The target is the IrrE N-terminal-like domain-containing protein from Corynebacterium.

Target sequence: MMDPDALAEALGVILAEHTGGEKGRYYGGRHISLRRGLGPVNRRCALAHELGHLISGHDPTAAGWIRARQERQADEFAARLLISPIEYALAEQLHGPSLSAIAHELGVTVHLATTWQSLYERQSA

Starting nanobody, numbered sequentially along the chain: QLQLVESGGGLVQAGGSMRLSCAASRNVFLDPVGWHRQAPGKQRELVAKIRIFETSYADSVKGRFTISRDNTKNTVYLQMNSLKVEDTAVYYCAAGSFLTLRSYWGQGTQVTVSS

A model of the two together, with the target as the first chain:
């Protein structure tokens, strides 16, 4: 599992905090903010998601279907960054196909574990 | 498609050192790569892993083992120092593809630590 803070530092991210609303925000360029008070798992996943926007060069003012595509792409980046295929396979052997148990084992949100599984199924076709 | 070939295993005295190599058939900088080991009668366990700039180690090997990478040779190394009899195992290199999410395993190399 990759530490997204190390990647953010390497990319020169200007990291701030905000109160309320969504867990993370990407403002363009190298500017990201995370909601204050996030637990470790939520913070890790939120930062990885916003790094997905940054690396993909997403327009933070996009709306509609373009925004929806950007959000899907950012989730997919975060899943690839935070979830090792080897570690996912081991967690699945230990816990069976329970996404909540696997996500807990891997230290990620259920949403990202689900995203990863969907990516895996598409890549296997 | 990714092929992994381990080398460097063998017999070593307790307290000694050994370096394992895992040669990959392509660049694996973005791919999580790890060393796992399996002793007779035990389950396979993660020993060390590396991805980009991040490394981590099992508690039983911290301070004694070092994982590193040479990207010009597509090779990941495991430097094992202060070896103990309980480090005796078959050591496997494994990698997960960043893009395809598939897992790849090498054939393994035997490390035997004698007292």

Nothing here was measured: every structure and every effect on binding is a model's prediction.

What happens with Glu54Met, in the binder's CDR2?

Result: Computed binding goes up. The glutamate touches the target's Met2 and hydrogen-bonds to the backbone of Asp3, but sits near that residue's negative charge. Methionine gives up the bond, touches both residues and reaches target Ala6, so relief of repulsion and added nonpolar contact are plausible reasons. This design becomes the running best.

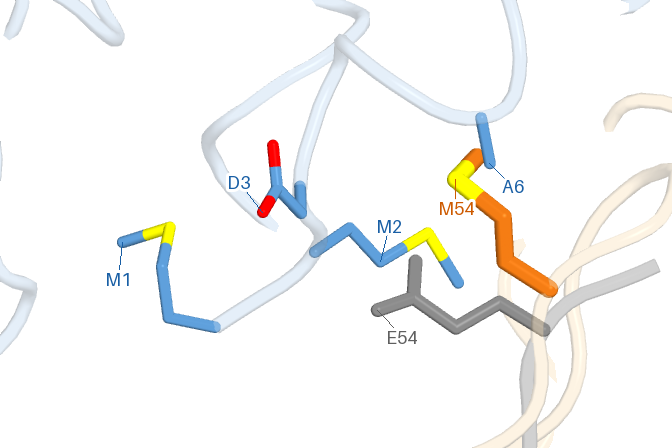
Glu54Met beside target Met1, Met2, Asp3 and Ala6, with the old side chain gray, the new one orange and target residues blue. Here and below, any dashes link polar atoms that lie close in one sampled model; a bond that most other predictions lack is treated as absent in the text.

How does Ser103Arg, in CDR3, compare?

Result: It ranks far lower. The small serine lies against target Ile86 and hydrogen-bonds to the backbone of Pro85. With arginine, the model cannot place the binder reliably, perhaps because the long side chain lacks room.

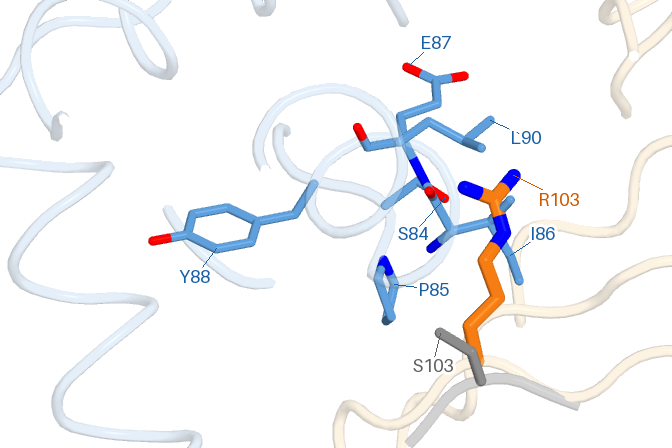
Ser103Arg laid onto the earlier pose, near target Pro85, Ile86 and Glu87.

What does Ile52Val, which removes a carbon in CDR2, do?

Result: It is predicted to be harmless, with no real gain. Neither side chain contacts the target consistently. Binder Leu99 gains a backbone hydrogen bond to target Gln123, while binder Lys49 loses touch with target Met1. The running best keeps isoleucine.

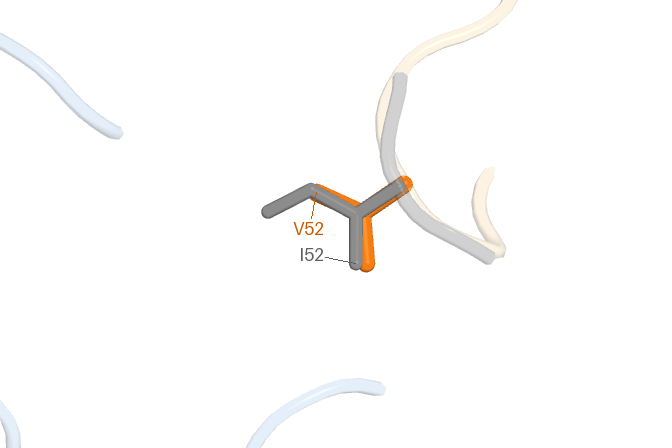
Ile52Val, with no target residue close enough to draw.

And Leu101Trp, in CDR3?

Result: The design is far less likely to bind, by the model. Leucine nestles among the target's Pro85, Trp116, Leu119 and Tyr120, whereas the variant has no dependable pose. Tryptophan is also hydrophobic, but its rigid double ring may be too bulky for this patch.

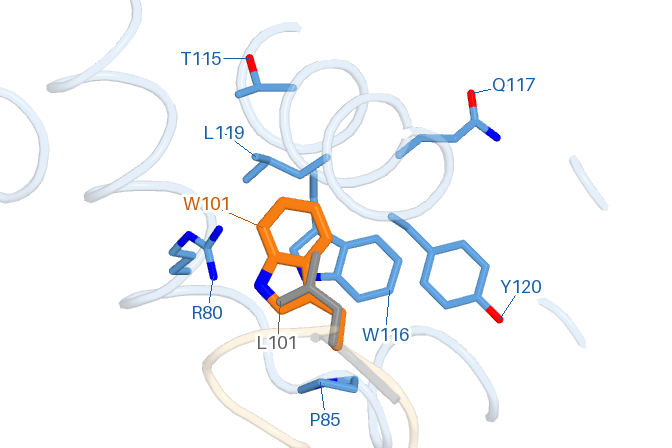
Leu101Trp laid onto the earlier pose, among target Pro85, Trp116, Leu119 and Tyr120.

Where does Ser103Thr rank?

Result: Far below the running best. Threonine retains a hydroxyl, yet serine's contacts with target Pro85 and Ile86 give way to an uncertain binding arrangement. The extra methyl group may crowd a close approach.

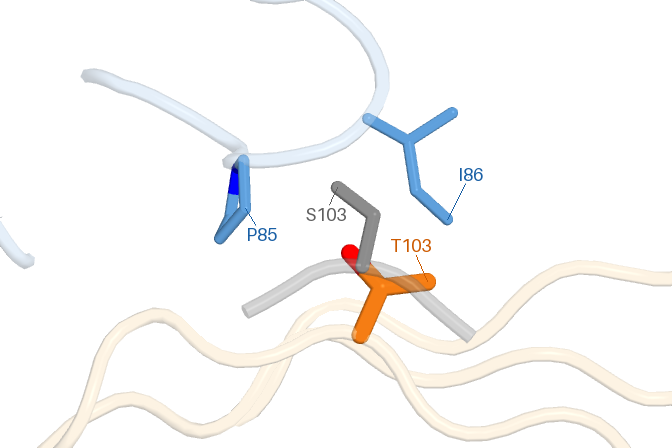
Ser103Thr beside target Pro85 and Ile86.

What should we expect from Thr100Tyr, in the same loop?

Result: Computed binding drops sharply. Threonine only grazes the target's Tyr120 and Gln123, but with tyrosine no convincing complex emerges. Such light contacts do not explain so large a loss.

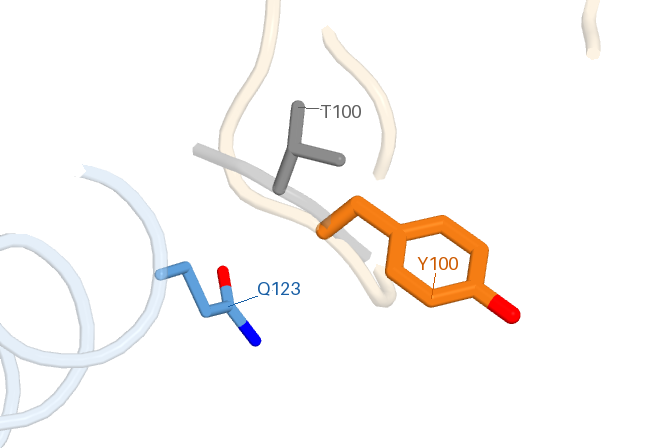
Thr100Tyr near target Gln123.

What about Arg102Tyr, two residues along?

Result: The ranking is about the same. Arginine just brushes target Pro85, and tyrosine finds no lasting partner, which suggests that neither contributes much directly. The binder does adopt a different pose, so that reading is tentative. The mutation is not carried forward.

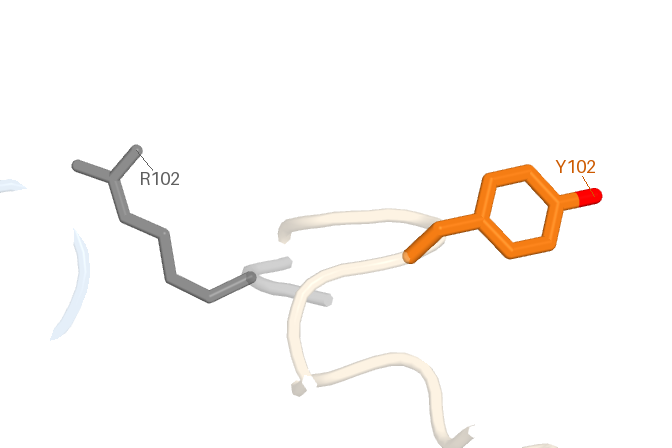
Arg102Tyr, with the old binder laid onto the new pose and no target residue close enough to draw.

Turning to CDR1, how does Pro32Asp fare?

Result: It is predicted to be helpful. Proline rests against target Ser84, and aspartate keeps that contact while adding a hydrogen bond that proline's side chain cannot make. Elsewhere, binder Lys49 moves from target Met1 to Met2, binder Ile52 reaches target Leu7, and binder Ser56 bonds to the backbone of target Met1. Binder Met54 and Ser103 ease away from target Ala6 and Ile86, respectively. The bond to Ser84 is a likely contributor, though these shifts may matter too. Asp32 joins Met54 in the running best.

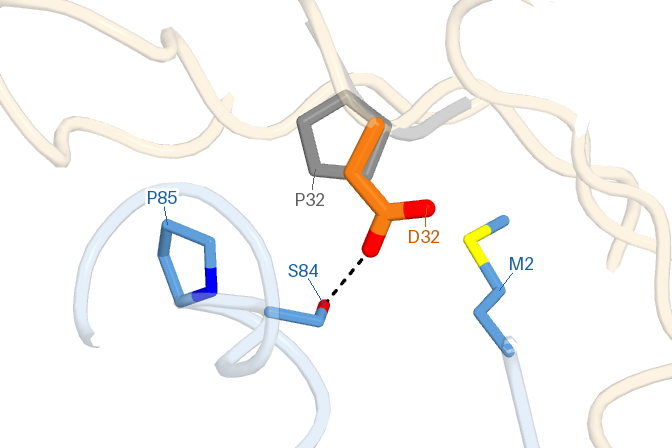
Pro32Asp with target Met2, Ser84 and Pro85.

What does Leu101Asp do in CDR3?

Result: It is predicted to be very harmful. Leucine sits against the target's Trp116, Leu119 and Tyr120, and without it the model finds no trustworthy pose. Burying a charge on this hydrophobic surface would probably be costly. Taken with tryptophan, this suggests that the site selects for both nonpolar character and size.

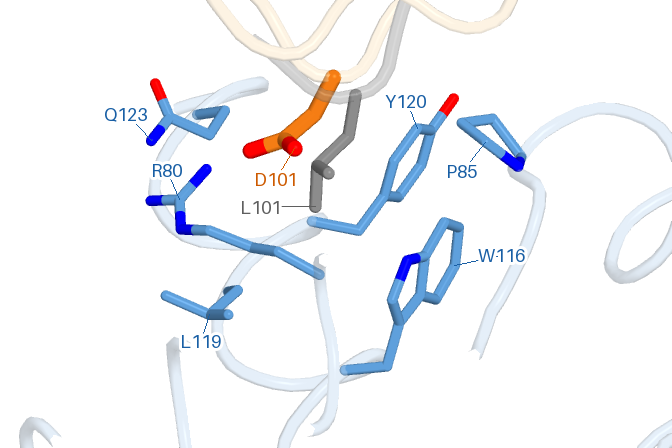
Leu101Asp laid onto the earlier pose, facing target Trp116, Leu119 and Tyr120.

Back in CDR2, what follows from Arg51Val?

Result: The design ranks lower. Arginine lies along target Met2 and Leu81 and hydrogen-bonds to the backbone of Arg80 and Leu81. Valine, short and without a side-chain donor, keeps only Met2. Binder Lys49 also loses its packing against target Met2 and Glu87, and new contacts from binder Ile52 and Met54 apparently do not compensate.

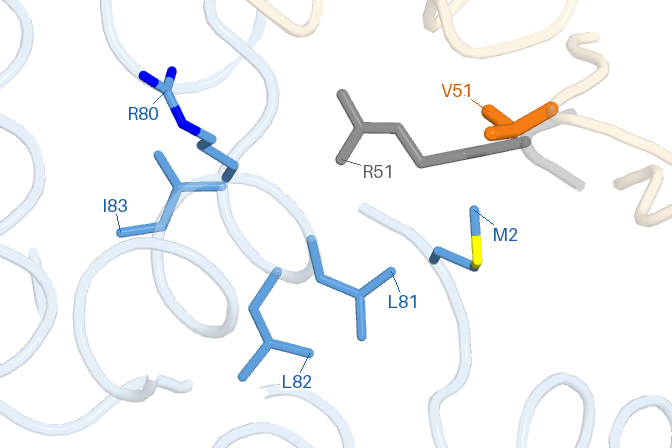
Arg51Val near target Met2, Arg80 and Leu81.

How does the model judge Ser103Val?

Result: Computed binding goes down. In the running best, serine now only skims target Pro85 and Ile86, and valine contacts both more fully. Among other shifts, however, binder Lys49 loses packing against target Met2 and Glu87, and binder Ser56 loses its bond to target Met1. Added bulk here may unsettle the fit elsewhere.

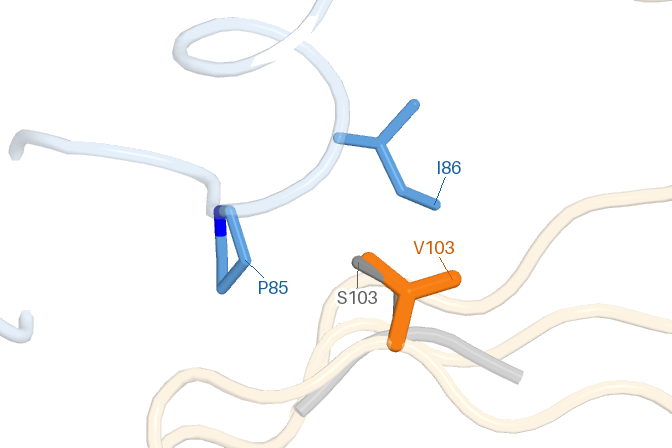
Ser103Val beside target Pro85 and Ile86.

What happens when Arg51Tyr puts a ring into CDR2?

Result: The design ranks far lower. Like valine, tyrosine retains target Met2 but loses the Leu81 contact and the backbone bonds to Arg80 and Leu81. Binder Lys49 again loses packing. A ring with a hydroxyl seems a poor substitute for arginine's flexible reach and hydrogen-bonding tip.

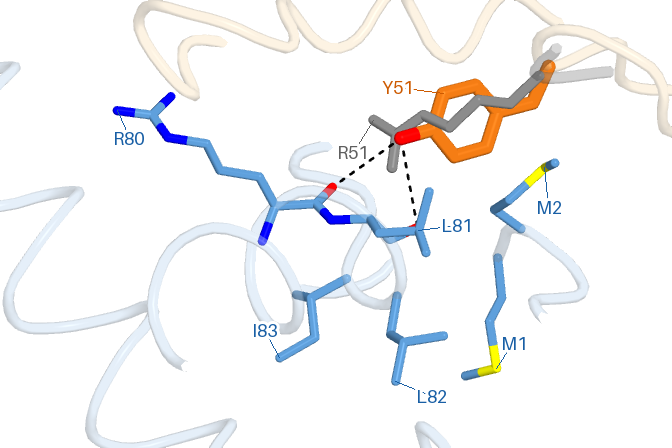
Arg51Tyr with target Met2, Arg80 and Leu81.

What about Ala94Met, at the base of CDR3?

Result: Predicted binding falls steeply. Alanine's methyl group meets target Ile86, while the methionine variant cannot be positioned with confidence. Alanine may already fill the available space.

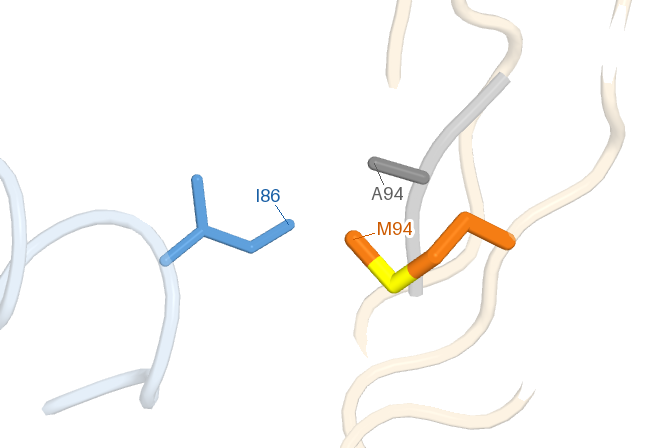
Ala94Met next to target Ile86.

How does Gly96Arg, further into that loop, turn out?

Result: By the model, this design is much less likely to bind. Glycine makes only glancing contact with target Pro85 and Ile86, and arginine leaves the pose unresolved. Having no side chain may let the loop approach closely or take a shape that arginine disfavors.

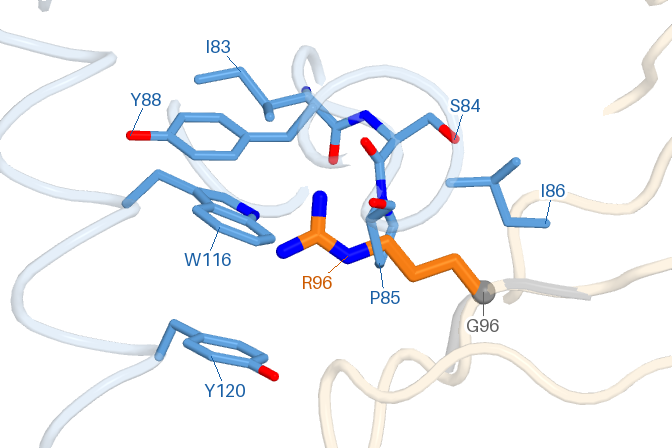
Gly96Arg laid onto the earlier pose, near target Ser84, Pro85 and Ile86.

What is the effect of Ser103Glu?

Result: Computed binding goes far down. Serine lightly touches target Pro85 and Ile86, whereas glutamate lies against Ile86, putting a charge beside a nonpolar side chain. Every replacement tried here is larger than serine and ranks lower, which points to limited room, although the contacts do not explain why valine costs less than threonine.

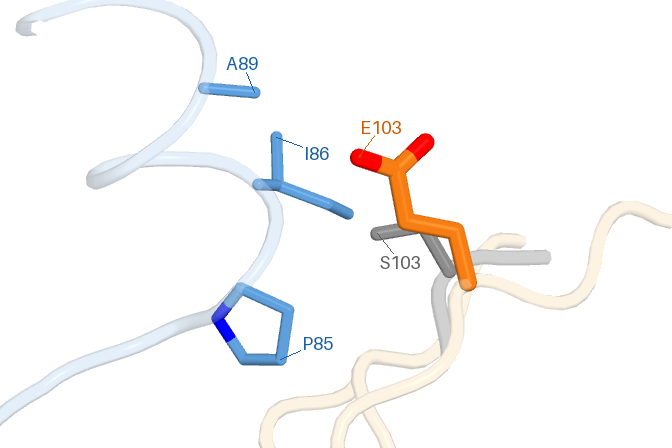
Ser103Glu with target Pro85, Ile86 and Ala89.

What comes of reversing a charge with Arg51Glu?

Result: It is predicted to be harmful. Glutamate touches target Met1 in place of Met2 and Leu81, and cannot donate arginine's hydrogen bonds to the target backbone. Binder Asp32 and Lys49 lose packing as well, though binder Ile52 and Phe53 gain some. The missing backbone bonds again offer a likely reason.

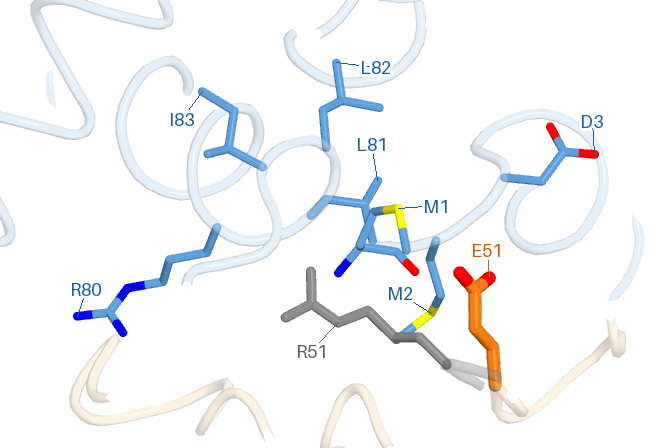
Arg51Glu near target Met1, Met2, Arg80 and Leu81.

Where does Phe53Val, also in CDR2, land?

Result: It ranks far higher. Phenylalanine contacts target Ala10, while valine meets both Ala6 and Ala10, about a helical turn apart. Binder Met54 meanwhile loses contact with target Asp3. A compact side chain may sit better on this alanine-lined helix face, though the modest contact changes hardly account for the size of the gain. Val53 is carried forward with Asp32 and Met54.

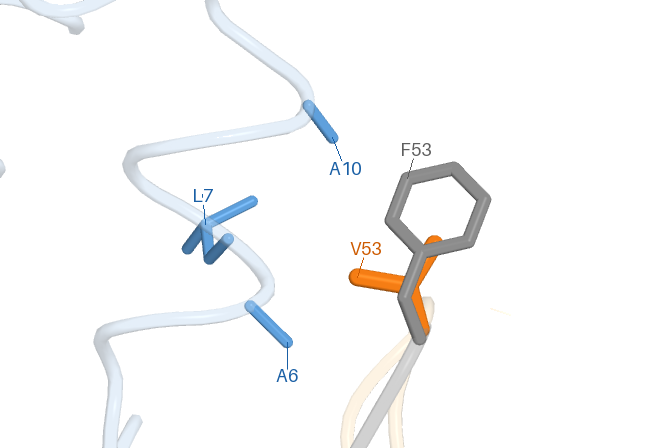
Phe53Val beside target Ala6, Leu7 and Ala10.

On this background, how does Arg51Asp do?

Result: Computed binding is far lower. Aspartate keeps target Met2 but loses the Leu81 contact and the backbone bonds to Arg80 and Leu81. As with glutamate, binder Asp32 and Lys49 lose packing while binder positions 52 and 53 gain it. No replacement tried for Arg51 preserves those bonds, which argues for their importance.

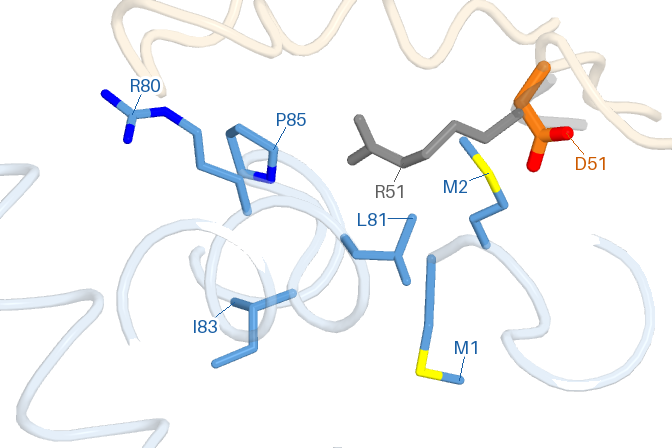
Arg51Asp with target Met2, Arg80 and Leu81.

The best design of the series is Pro32Asp/Phe53Val/Glu54Met. It ranks far higher than the start, and its interface is predicted with confidence.

Its sequence: QLQLVESGGGLVQAGGSMRLSCAASRNVFLDDVGWHRQAPGKQRELVAKIRIVMTSYADSVKGRFTISRDNTKNTVYLQMNSLKVEDTAVYYCAAGSFLTLRSYWGQGTQVTVSS

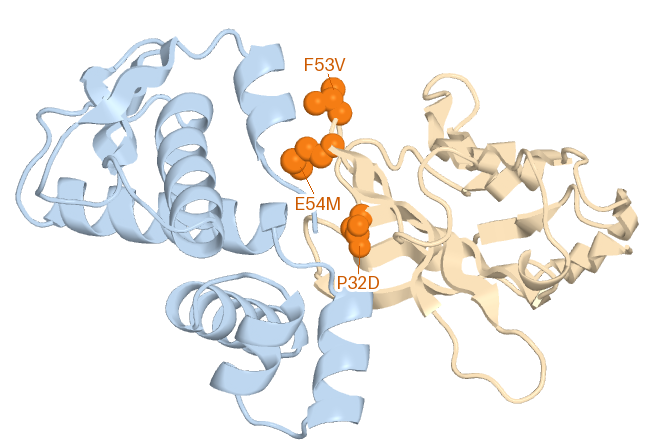
The whole final complex, with the target pale blue, the binder pale orange and the side chains of Pro32Asp/Phe53Val/Glu54Met as orange spheres.

So what does this target want from a binder? In CDR2, the predictions favor arginine at 51, bonding to the backbone of target Arg80 and Leu81. Nearby they favor nonpolar side chains: a compact valine at 53 against target Ala6 and Ala10, and methionine at 54, which in the final design meets target Met2 and Leu81. In CDR1 they favor aspartate at 32, hydrogen-bonded to target Ser84 despite the like charge of target Glu87 close by. In CDR3 they favor a medium-sized hydrophobic residue, leucine at 101, against target Trp116, Leu119 and Tyr120.

The modelled interface also includes a salt bridge from binder Lys49 to target Glu87, backbone bonds from binder Phe98 and Leu99 to target Arg80, and binder Trp105 against target Ile86, although no mutation tests these positions.

The predictions disfavor replacing binder Arg51, putting an acid at 54, placing aspartate or tryptophan at 101, and placing tyrosine at 100. They also favor keeping binder Ala94, Gly96 and Ser103 small: around the target's Pro85 and Ile86, every larger side chain tried at these positions lowers computed binding.